# Nanobody replacements at the surface of MJ0961

A lone tryptophan stands out among the strand and helix residues of this site on MJ0961, an MCM-like protein from Methanocaldococcus jannaschii. All structures and outcomes described here are computed predictions, and none is a laboratory measurement.

Target sequence: RNEELIETLNELGRKKNIIDILSNYLISQIKGYELVKKAIFLQQIKGAFKFLPDGTPLRRDSHILLITDPGIGKSTMLRRIARLFPQNAYASVTTATGGGLTAIVTREATEIGDGWVVKPGVFVRANEGTACIDELTVDKNVMKYILEAMESQTIHVNKGGINVKLPARCAVLAACNPKRGRFDRNLTVIEQIDIPAPLLSRFDLIFPLMDKPNRKSDEEIAEHILNTHIETATKDYKILGAIDIDGITVDEKLLKYYIIYARSCAYIEENQDLYLGEFDETKLIMPYLTDKAKKMIKKYYLEMRKLGEGDNPIPITARQLEAIIRIAEMHAKARLSDKVEDVDAEVAISIIDDCLKQVAYD

Starting nanobody: EVQLVESGGGVVQPGGSLRLSCAASGFTFSSYTLYWYRQAAGIERELIASIDTGGDTNYVDSVKGRFTISRDNSENTMYLQMNSLRAEDTGLYYCATDYYDFLTGSEYDYWGQGTLVTVSS

Structure prediction before any mutation:
Amino acid sequence: RNEELIETLNELGRKKNIIDILSNYLISQIKGYELVKKAIFLQQIKGAFKFLPDGTPLRRDSHILLITDPGIGKSTMLRRIARLFPQNAYASVTTATGGGLTAIVTREATEIGDGWVVKPGVFVRANEGTACIDELTVDKNVMKYILEAMESQTIHVNKGGINVKLPARCAVLAACNPKRGRFDRNLTVIEQIDIPAPLLSRFDLIFPLMDKPNRKSDEEIAEHILNTHIETATKDYKILGAIDIDGITVDEKLLKYYIIYARSCAYIEENQDLYLGEFDETKLIMPYLTDKAKKMIKKYYLEMRKLGEGDNPIPITARQLEAIIRIAEMHAKARLSDKVEDVDAEVAISIIDDCLKQVAYD
Amino acid sequence: EVQLVESGGGVVQPGGSLRLSCAASGFTFSSYTLYWYRQAAGIERELIASIDTGGDTNYVDSVKGRFTISRDNSENTMYLQMNSLRAEDTGLYYCATDYYDFLTGSEYDYWGQGTLVTVSS
Repeated sequence: RNEELIETLNELGRKKNIIDILSNYLISQIKGYELVKKAIFLQQIKGAFKFLPDGTPLRRDSHILLITDPGIGKSTMLRRIARLFPQNAYASVTTATGGGLTAIVTREATEIGDGWVVKPGVFVRANEGTACIDELTVDKNVMKYILEAMESQTIHVNKGGINVKLPARCAVLAACNPKRGRFDRNLTVIEQIDIPAPLLSRFDLIFPLMDKPNRKSDEEIAEHILNTHIETATKDYKILGAIDIDGITVDEKLLKYYIIYARSCAYIEENQDLYLGEFDETKLIMPYLTDKAKKMIKKYYLEMRKLGEGDNPIPITARQLEAIIRIAEMHAKARLSDKVEDVDAEVAISIIDDCLKQVAYD
Repeated sequence: EVQLVESGGGVVQPGGSLRLSCAASGFTFSSYTLYWYRQAAGIERELIASIDTGGDTNYVDSVKGRFTISRDNSENTMYLQMNSLRAEDTGLYYCATDYYDFLTGSEYDYWGQGTLVTVSS
């Protein structure tokens, strides 16, 4: 049965447009926004496992911020991703505390006395998954907890003789509205972001989603919403129907298997034996950056650095370089490749470039 | 400065009810777990109820079903509704909170002065 599934997954991976198809299937409740859907789909695949010489893992997760007009469907996207896997989690910052995001340490009474109880917050619950953070605000008390969780990917608890490190190795998919609740077309996007620079810099991808009046698009969105309500009322409460790709029926279950298969790099033959024995993630074979892809990424980075030397408002840093590499790795894995090639680099660059241009342009 | 001030104690007959209040100031109330302890004569303080920042509650078995802890973050006040009171519930009732700074590892305990509850016929 596993061999039949693996053959099906491998066949899907050979389809040239599989990433576009699966990303739209993943977030089928929202029309449009194909680049955003692709980025979110790739986020679920995760970058390559890489380690420092001392065995410390390098960050493989990309963090995405959505800044949207009302009614675009940001909460729908976040909730959809939160339900995708058991290790994904959802929280709204307007109702959460710093402890609710990270960890709460309380005493609880029992018949044999009281004891300290550690209750994991959303970043800890989302370990190895995605933390979907809605209504991101600028509350300084909450911001410092978010920064710590995203930066170190650990939550350190030292209370009452308890000294533990809780893993919080998660991707962040966050959403908020502009400063004034809706984008003002007379202002640049960067002027309308009410998130302090330290927190904003932790996001690899920042997507402004504006509600542009478009009669055809509005009708398509309305029809899609109405059809979703009809289907959920009359069906077994499935989020998605099934689609057919060249004779292969793709449903929610197969989508999940594909993402796990790509994420784990189990499609790479050398890794299959590792899963049968004593597993050591430091020995997994990951897609490697080809010379062609490396040159393309380096060329883009250097060109964007040159633009930042003048009065250009689009500075690019080493963080963006690392983000491009991670996204290229995600794309290579998503098409079940053992190599990060120029096609992967091209997509990663196009995503980053689109984000930078949208944030910086009038 | 941190202050926790209990009120609502008094004398009540077995089977009766009391509602204790704990008014808090000097800290961000909504960010901390709150506790009720009680101390009977000659006995060490006993944790009887807790309520965390998310509203999750915990009770010692001897008060389950009879006592209800609650909090009103808009009024910076915690409550203990005590029903079906028994003679063994007699004691000094304390509200408490503990502070833990996740980033620095600093911790502090804060206590009220207590309010006396006497259950007698």

Numbering is sequential along each chain and follows no antibody scheme. At the start, the binder's CDR1, CDR2 and framework meet the target strand from Thr106 to Ala109. CDR3 reaches the target's tryptophan, Trp116, along with the helix bearing Lys144, Tyr145 and Glu148 and the strand from Ile155 to Lys159.

## L103E

Q: Leu103 in the binder's CDR3 rests against target Lys144 and Glu148. How does glutamate fare there?

A: The candidate ranks far worse and is dropped, with no reliable placement on the target. Leucine probably covers the hydrocarbon stems of both residues, whereas glutamate would bring a negative charge near Glu148.

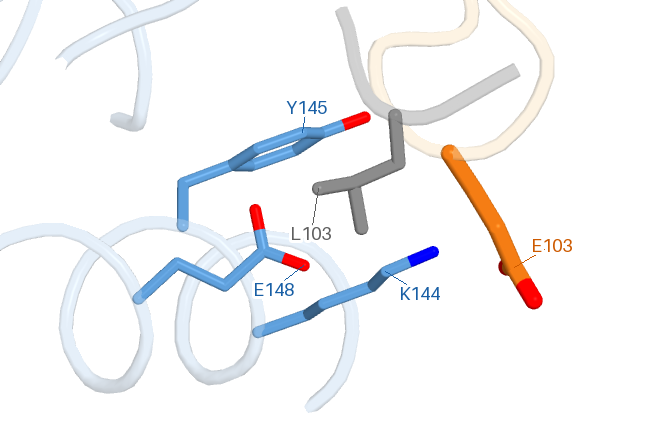
L103E is shown with the old side chain in gray, the new one in orange, and target Lys144, Tyr145 and Glu148 in blue. The close-ups each come from a single predicted structure, whose polar contacts are dashed; the text goes by what most predictions agree on, which may be fewer bonds.

## T53I

Q: Thr53 in CDR2 only grazes target Thr97 and Ile104. What does isoleucine do?

A: The ranking hardly moves, so the starting design stays. Isoleucine settles against both residues, and binder Tyr35 and Ser50 gain hydrogen bonds to the target, but the added contacts bring no clear benefit.

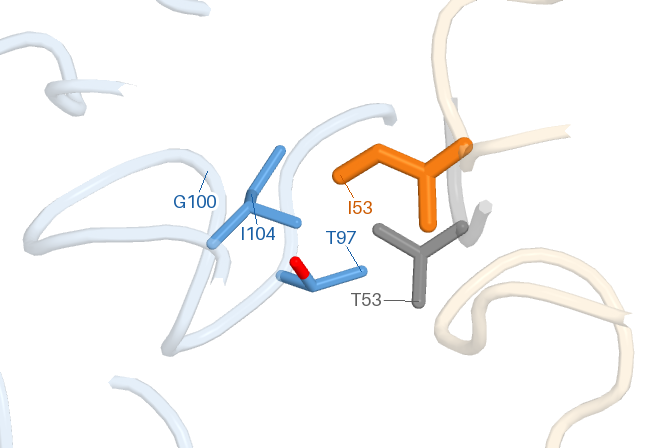
T53I is shown with target Thr97, Gly100 and Ile104.

## D98E

Q: Asp98 in CDR3 lies against target Trp116 and forms a salt bridge with Lys159. What happens with a longer acid?

A: It is predicted to bind worse, and Asp98 stays. No dependable pose emerges. Since the charge is unchanged, the extra methylene may fit poorly between these target residues.

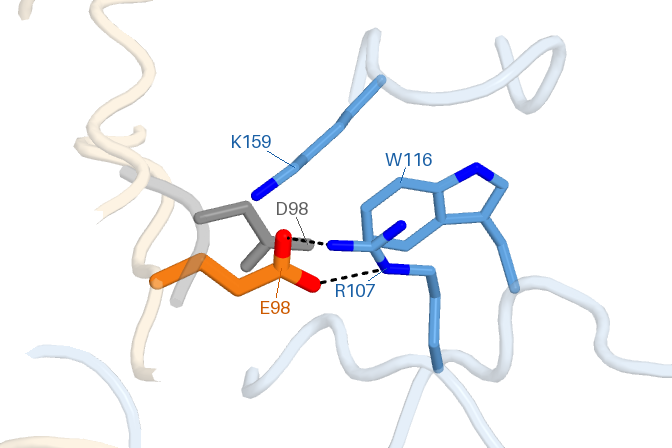
D98E is shown with target Arg107, Trp116 and Lys159.

## D56S and Y108F

Q: Asp56 in CDR2 brushes target Lys119, while Tyr108 in CDR3 has no lasting target contact. What follows from serine and phenylalanine, respectively?

A: The pair is far inferior by the score and is discarded. Its placement is uncertain, and the sparse original contacts neither explain the drop nor show which replacement causes it.

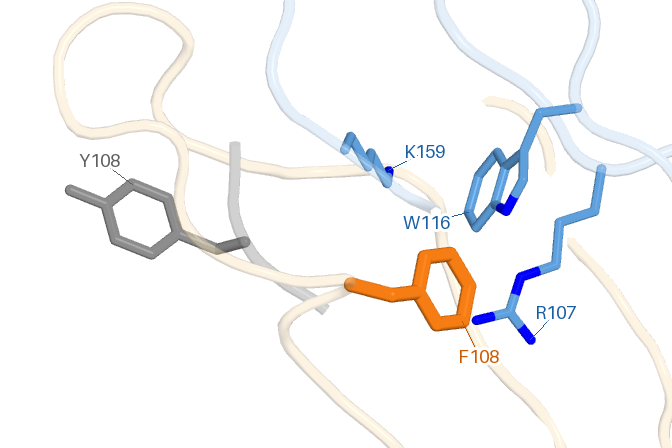
Y108F is shown with target Arg107, Trp116 and Lys159, with the old binder laid onto the new pose.

## S31D

Q: Ser31 in CDR1 makes no consistent contact with the target. Does aspartate change anything?

A: This candidate ranks better and becomes the best design so far. Asp31 only skims target Thr97, which is too little to explain the gain. A longer-range effect of the charge is possible.

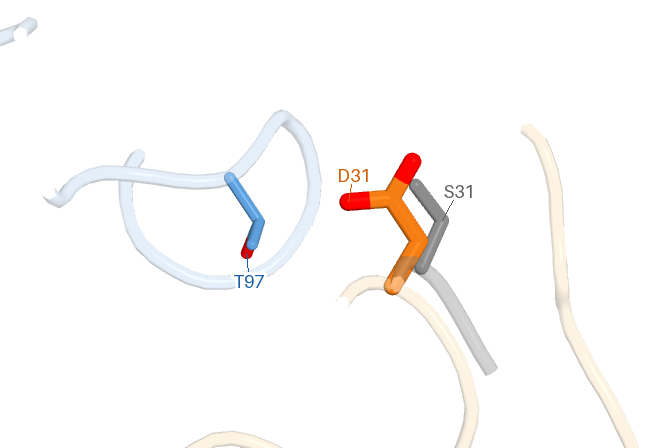
S31D is shown with target Thr97.

## T33I

Q: Thr33 in CDR1 sits against target Thr106. How does isoleucine compare?

A: It is slightly superior by the score and is carried forward with Asp31. Ile33 touches target Ile104 as well as Thr106, and binder Tyr35 gains a hydrogen bond to Thr106. The extra nonpolar contact may help a little in this setting.

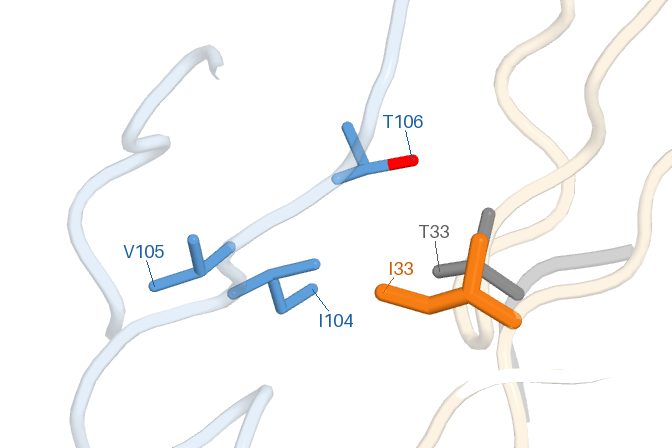
T33I is shown with target Ile104, Val105 and Thr106.

## I33T and Y100W

Q: Binder Ile33 touches target Ile104 and Thr106. Tyr100 in CDR3 lies along target Asn158 and Lys159 and hydrogen-bonds to the Asn158 backbone. What if threonine returns and the tyrosine becomes tryptophan?

A: Predicted binding is worse, so neither replacement is kept. Trp100 meets target Val105, His156, Val157 and Lys159 but lacks the backbone bond. The Ile104 contact and binder Tyr35's bond to Thr106 also disappear. Losing the backbone bond plausibly matters, though Y100W is not tested alone.

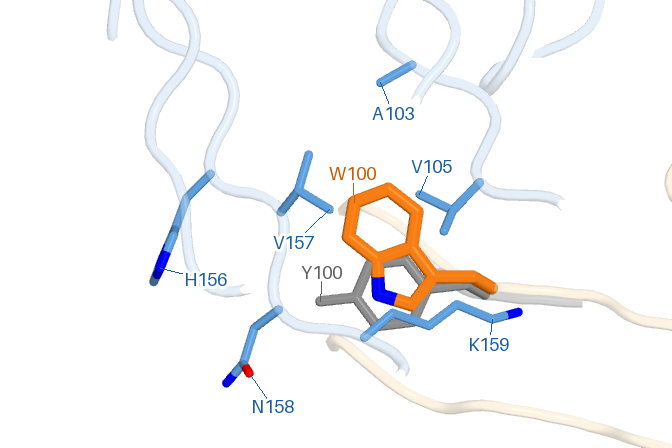
Y100W is shown with target Ala103, Val105, His156, Val157, Asn158 and Lys159.

## Y99Q and F102I

Q: In the best design so far, CDR3's Tyr99 hydrogen-bonds to target Tyr145, and its Phe102 leans on target Ile155. How do glutamine and isoleucine, respectively, perform?

A: Together they rank worse and are set aside. Gln99 has no stable partner, while Ile102 touches target Ala103, Tyr145 and Ile155. The cost could come from the missing hydrogen bond or from either lost aromatic ring.

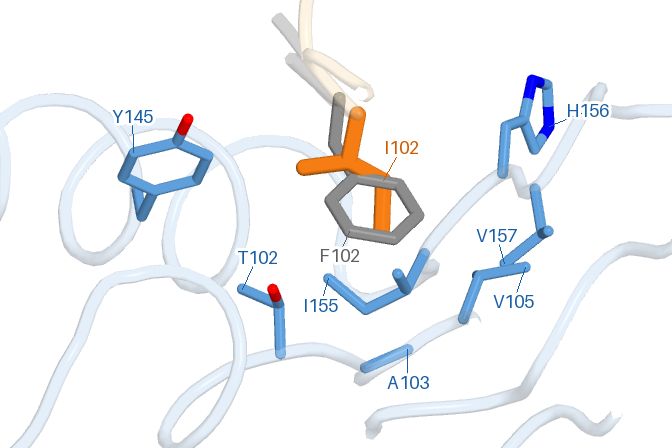
F102I is shown with target Thr102, Ala103, Val105, Tyr145, Ile155, His156 and Val157.

## I33T and D61K

Q: Binder Ile33 contacts target Ile104 and Thr106, and framework Asp61 currently has no steady partner. What comes of threonine at 33 with lysine at 61?

A: The candidate is predicted to bind far worse and is dropped. Lys61 forms a salt bridge with target Glu111, but Thr33 gives up Ile104. In CDR3, Asp98 loses its salt bridge to target Lys159 and Asp101 its hydrogen bond to target Tyr145. Binder Asp56 pairs with target Lys119 yet nears the like-charged Glu108. These scattered changes suggest that the binder shifts at CDR3's expense.

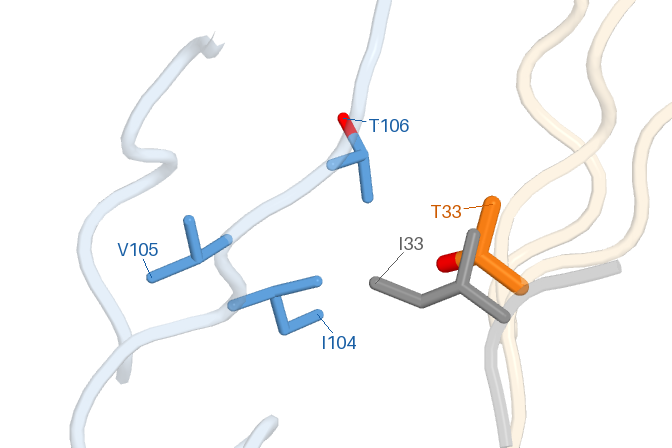
I33T is shown with target Ile104, Val105 and Thr106.

## I33T and S106R

Q: Binder Ile33 still meets target Ile104 and Thr106, while Ser106 in CDR3 has no regular contact. What about threonine at 33 with arginine at 106?

A: Ranking slightly better, this becomes the best design so far. Arg106 finds no lasting partner, Thr33 keeps only target Thr106, and binder Tyr100 gains contact with target Val105. The contacts offer no clear cause, but isoleucine at 33 appears dispensable.

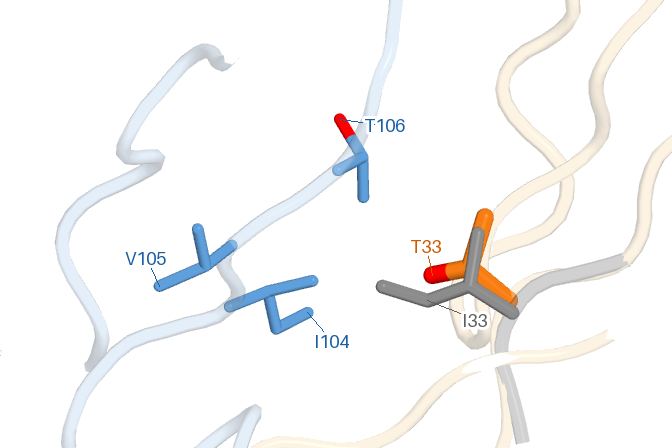
I33T is shown beside target Ile104, Val105 and Thr106.

## F102N and L103K

Q: Binder Phe102 now touches target Thr102, Glu148 and Ile155, and binder Leu103 covers target Lys144, Tyr145 and Glu148. What happens when they become asparagine and lysine?

A: By the score the result is far inferior, and it is not kept. The binder has no trustworthy pose. This patch probably favors nonpolar cover despite its charged residues, which also fits L103E.

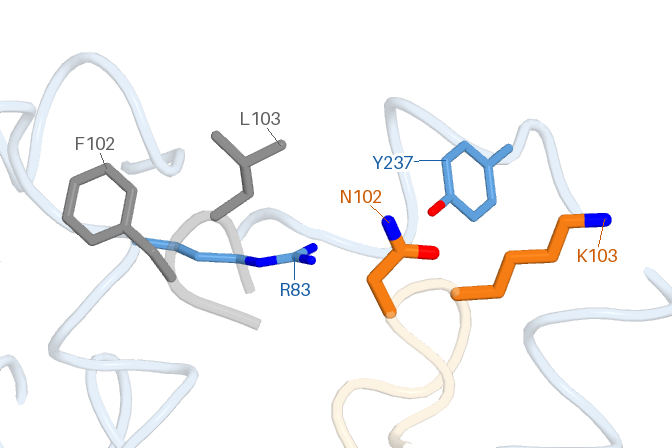
F102N and L103K are shown with target Arg83 and Tyr237, with the old binder laid onto the new pose.

## G54Y and R106S

Q: Neither Gly54 in CDR2 nor Arg106 in CDR3 holds a contact with the target. What do tyrosine and serine, respectively, bring?

A: Predicted binding is about the same, and the best design so far stands. Tyr54 lies against target Gly100 and Ile104 and hydrogen-bonds to the Gly100 backbone. However, binder Asp52 approaches the like charge of target Glu108, and contacts with target Thr102, Val105 and Asp114 vanish. Gains and losses may cancel.

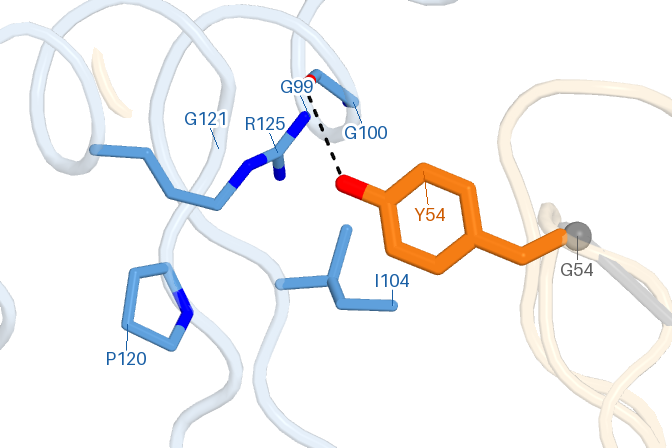
G54Y is shown with target Gly99, Gly100, Ile104, Pro120, Gly121 and Arg125.

## D31E, F102W and R106S

Q: Binder Asp31 skims target Thr97, binder Phe102 meets target Thr102, Glu148 and Ile155, and binder Arg106 lacks a partner. How do glutamate, tryptophan and serine fare in their places?

A: The candidate ranks slightly better, and all three are carried forward. Trp102 keeps the phenylalanine's contacts, adds target Tyr145 and hydrogen-bonds to target Thr102. Glu31 still only skims Thr97, and Ser106 stays free. Target Lys159 switches its salt bridge from binder Asp98 to binder Glu107. The broader ring with its NH donor is a plausible contributor, but its effect is not isolated.

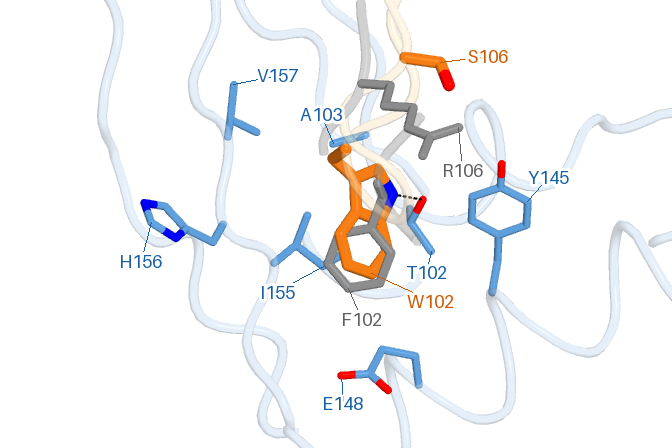
F102W and R106S are shown with target Thr102, Ala103, Tyr145, Glu148, Ile155, His156 and Val157.

## E31D, T53I and S106R

Q: Binder Glu31 grazes target Thr97, binder Thr53 grazes Thr97 and Ile104, and binder Ser106 has no stable contact. What results from aspartate, isoleucine and arginine, in that order?

A: The candidate is roughly level with the best design so far and is not adopted. Ile53 fits against target Thr97, Gly99 and Ile104, while Asp31 and Arg106 add no contacts. As with T53I alone, closer packing here comes without a better ranking.

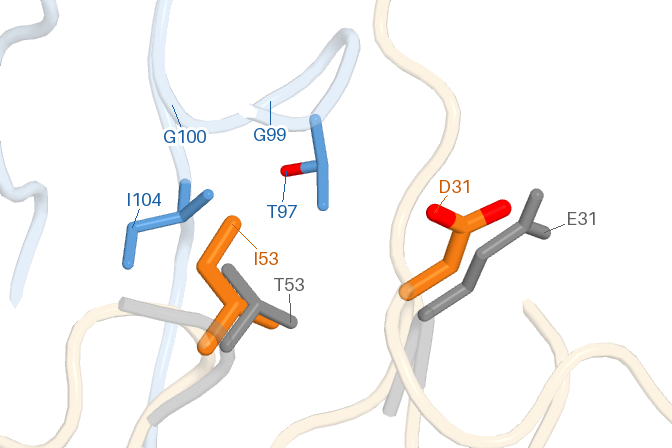
T53I and E31D are shown with target Thr97, Gly99, Gly100 and Ile104.

## S31E and F102W relative to the start

Final sequence: EVQLVESGGGVVQPGGSLRLSCAASGFTFSEYTLYWYRQAAGIERELIASIDTGGDTNYVDSVKGRFTISRDNSENTMYLQMNSLRAEDTGLYYCATDYYDWLTGSEYDYWGQGTLVTVSS

The overall best design comes from the D31E, F102W and R106S candidate and differs from the start only by S31E and F102W. It ranks far better than the starting nanobody, and its interface is predicted with moderate confidence.

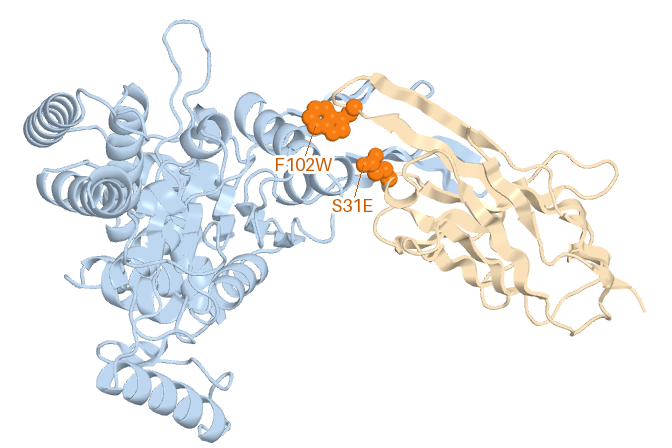
The whole final complex is shown with the target in pale blue, the binder in pale orange, and the S31E and F102W side chains as orange spheres.

## What this target wants from a binder

The predictions favor a CDR3 with a large aromatic residue at 102 and a nonpolar one such as leucine at 103, covering target Ile155 and the helix around Tyr145. They favor the short acid Asp98 beside target Trp116 and, less certainly, tyrosines at binder positions 99 and 100, the latter bonded to the backbone of target Asn158. An acid at CDR1 position 31 is also preferred, although its contacts do not show why.

Binder Thr33, Tyr35, Leu47, Asn58 and Val60 line the target strand from Thr106 to Ala109, and binder Asp52 pairs with target Lys119. Of these, only position 33 is varied, and it accepts threonine or isoleucine.

The predictions disfavor charge at binder position 103 and a longer acid at 98. Combinations that remove the ring at 102, include D61K, or join D56S with Y108F also rank worse. Extra bulk at 53 or 54 adds contacts with no evident gain in predicted binding.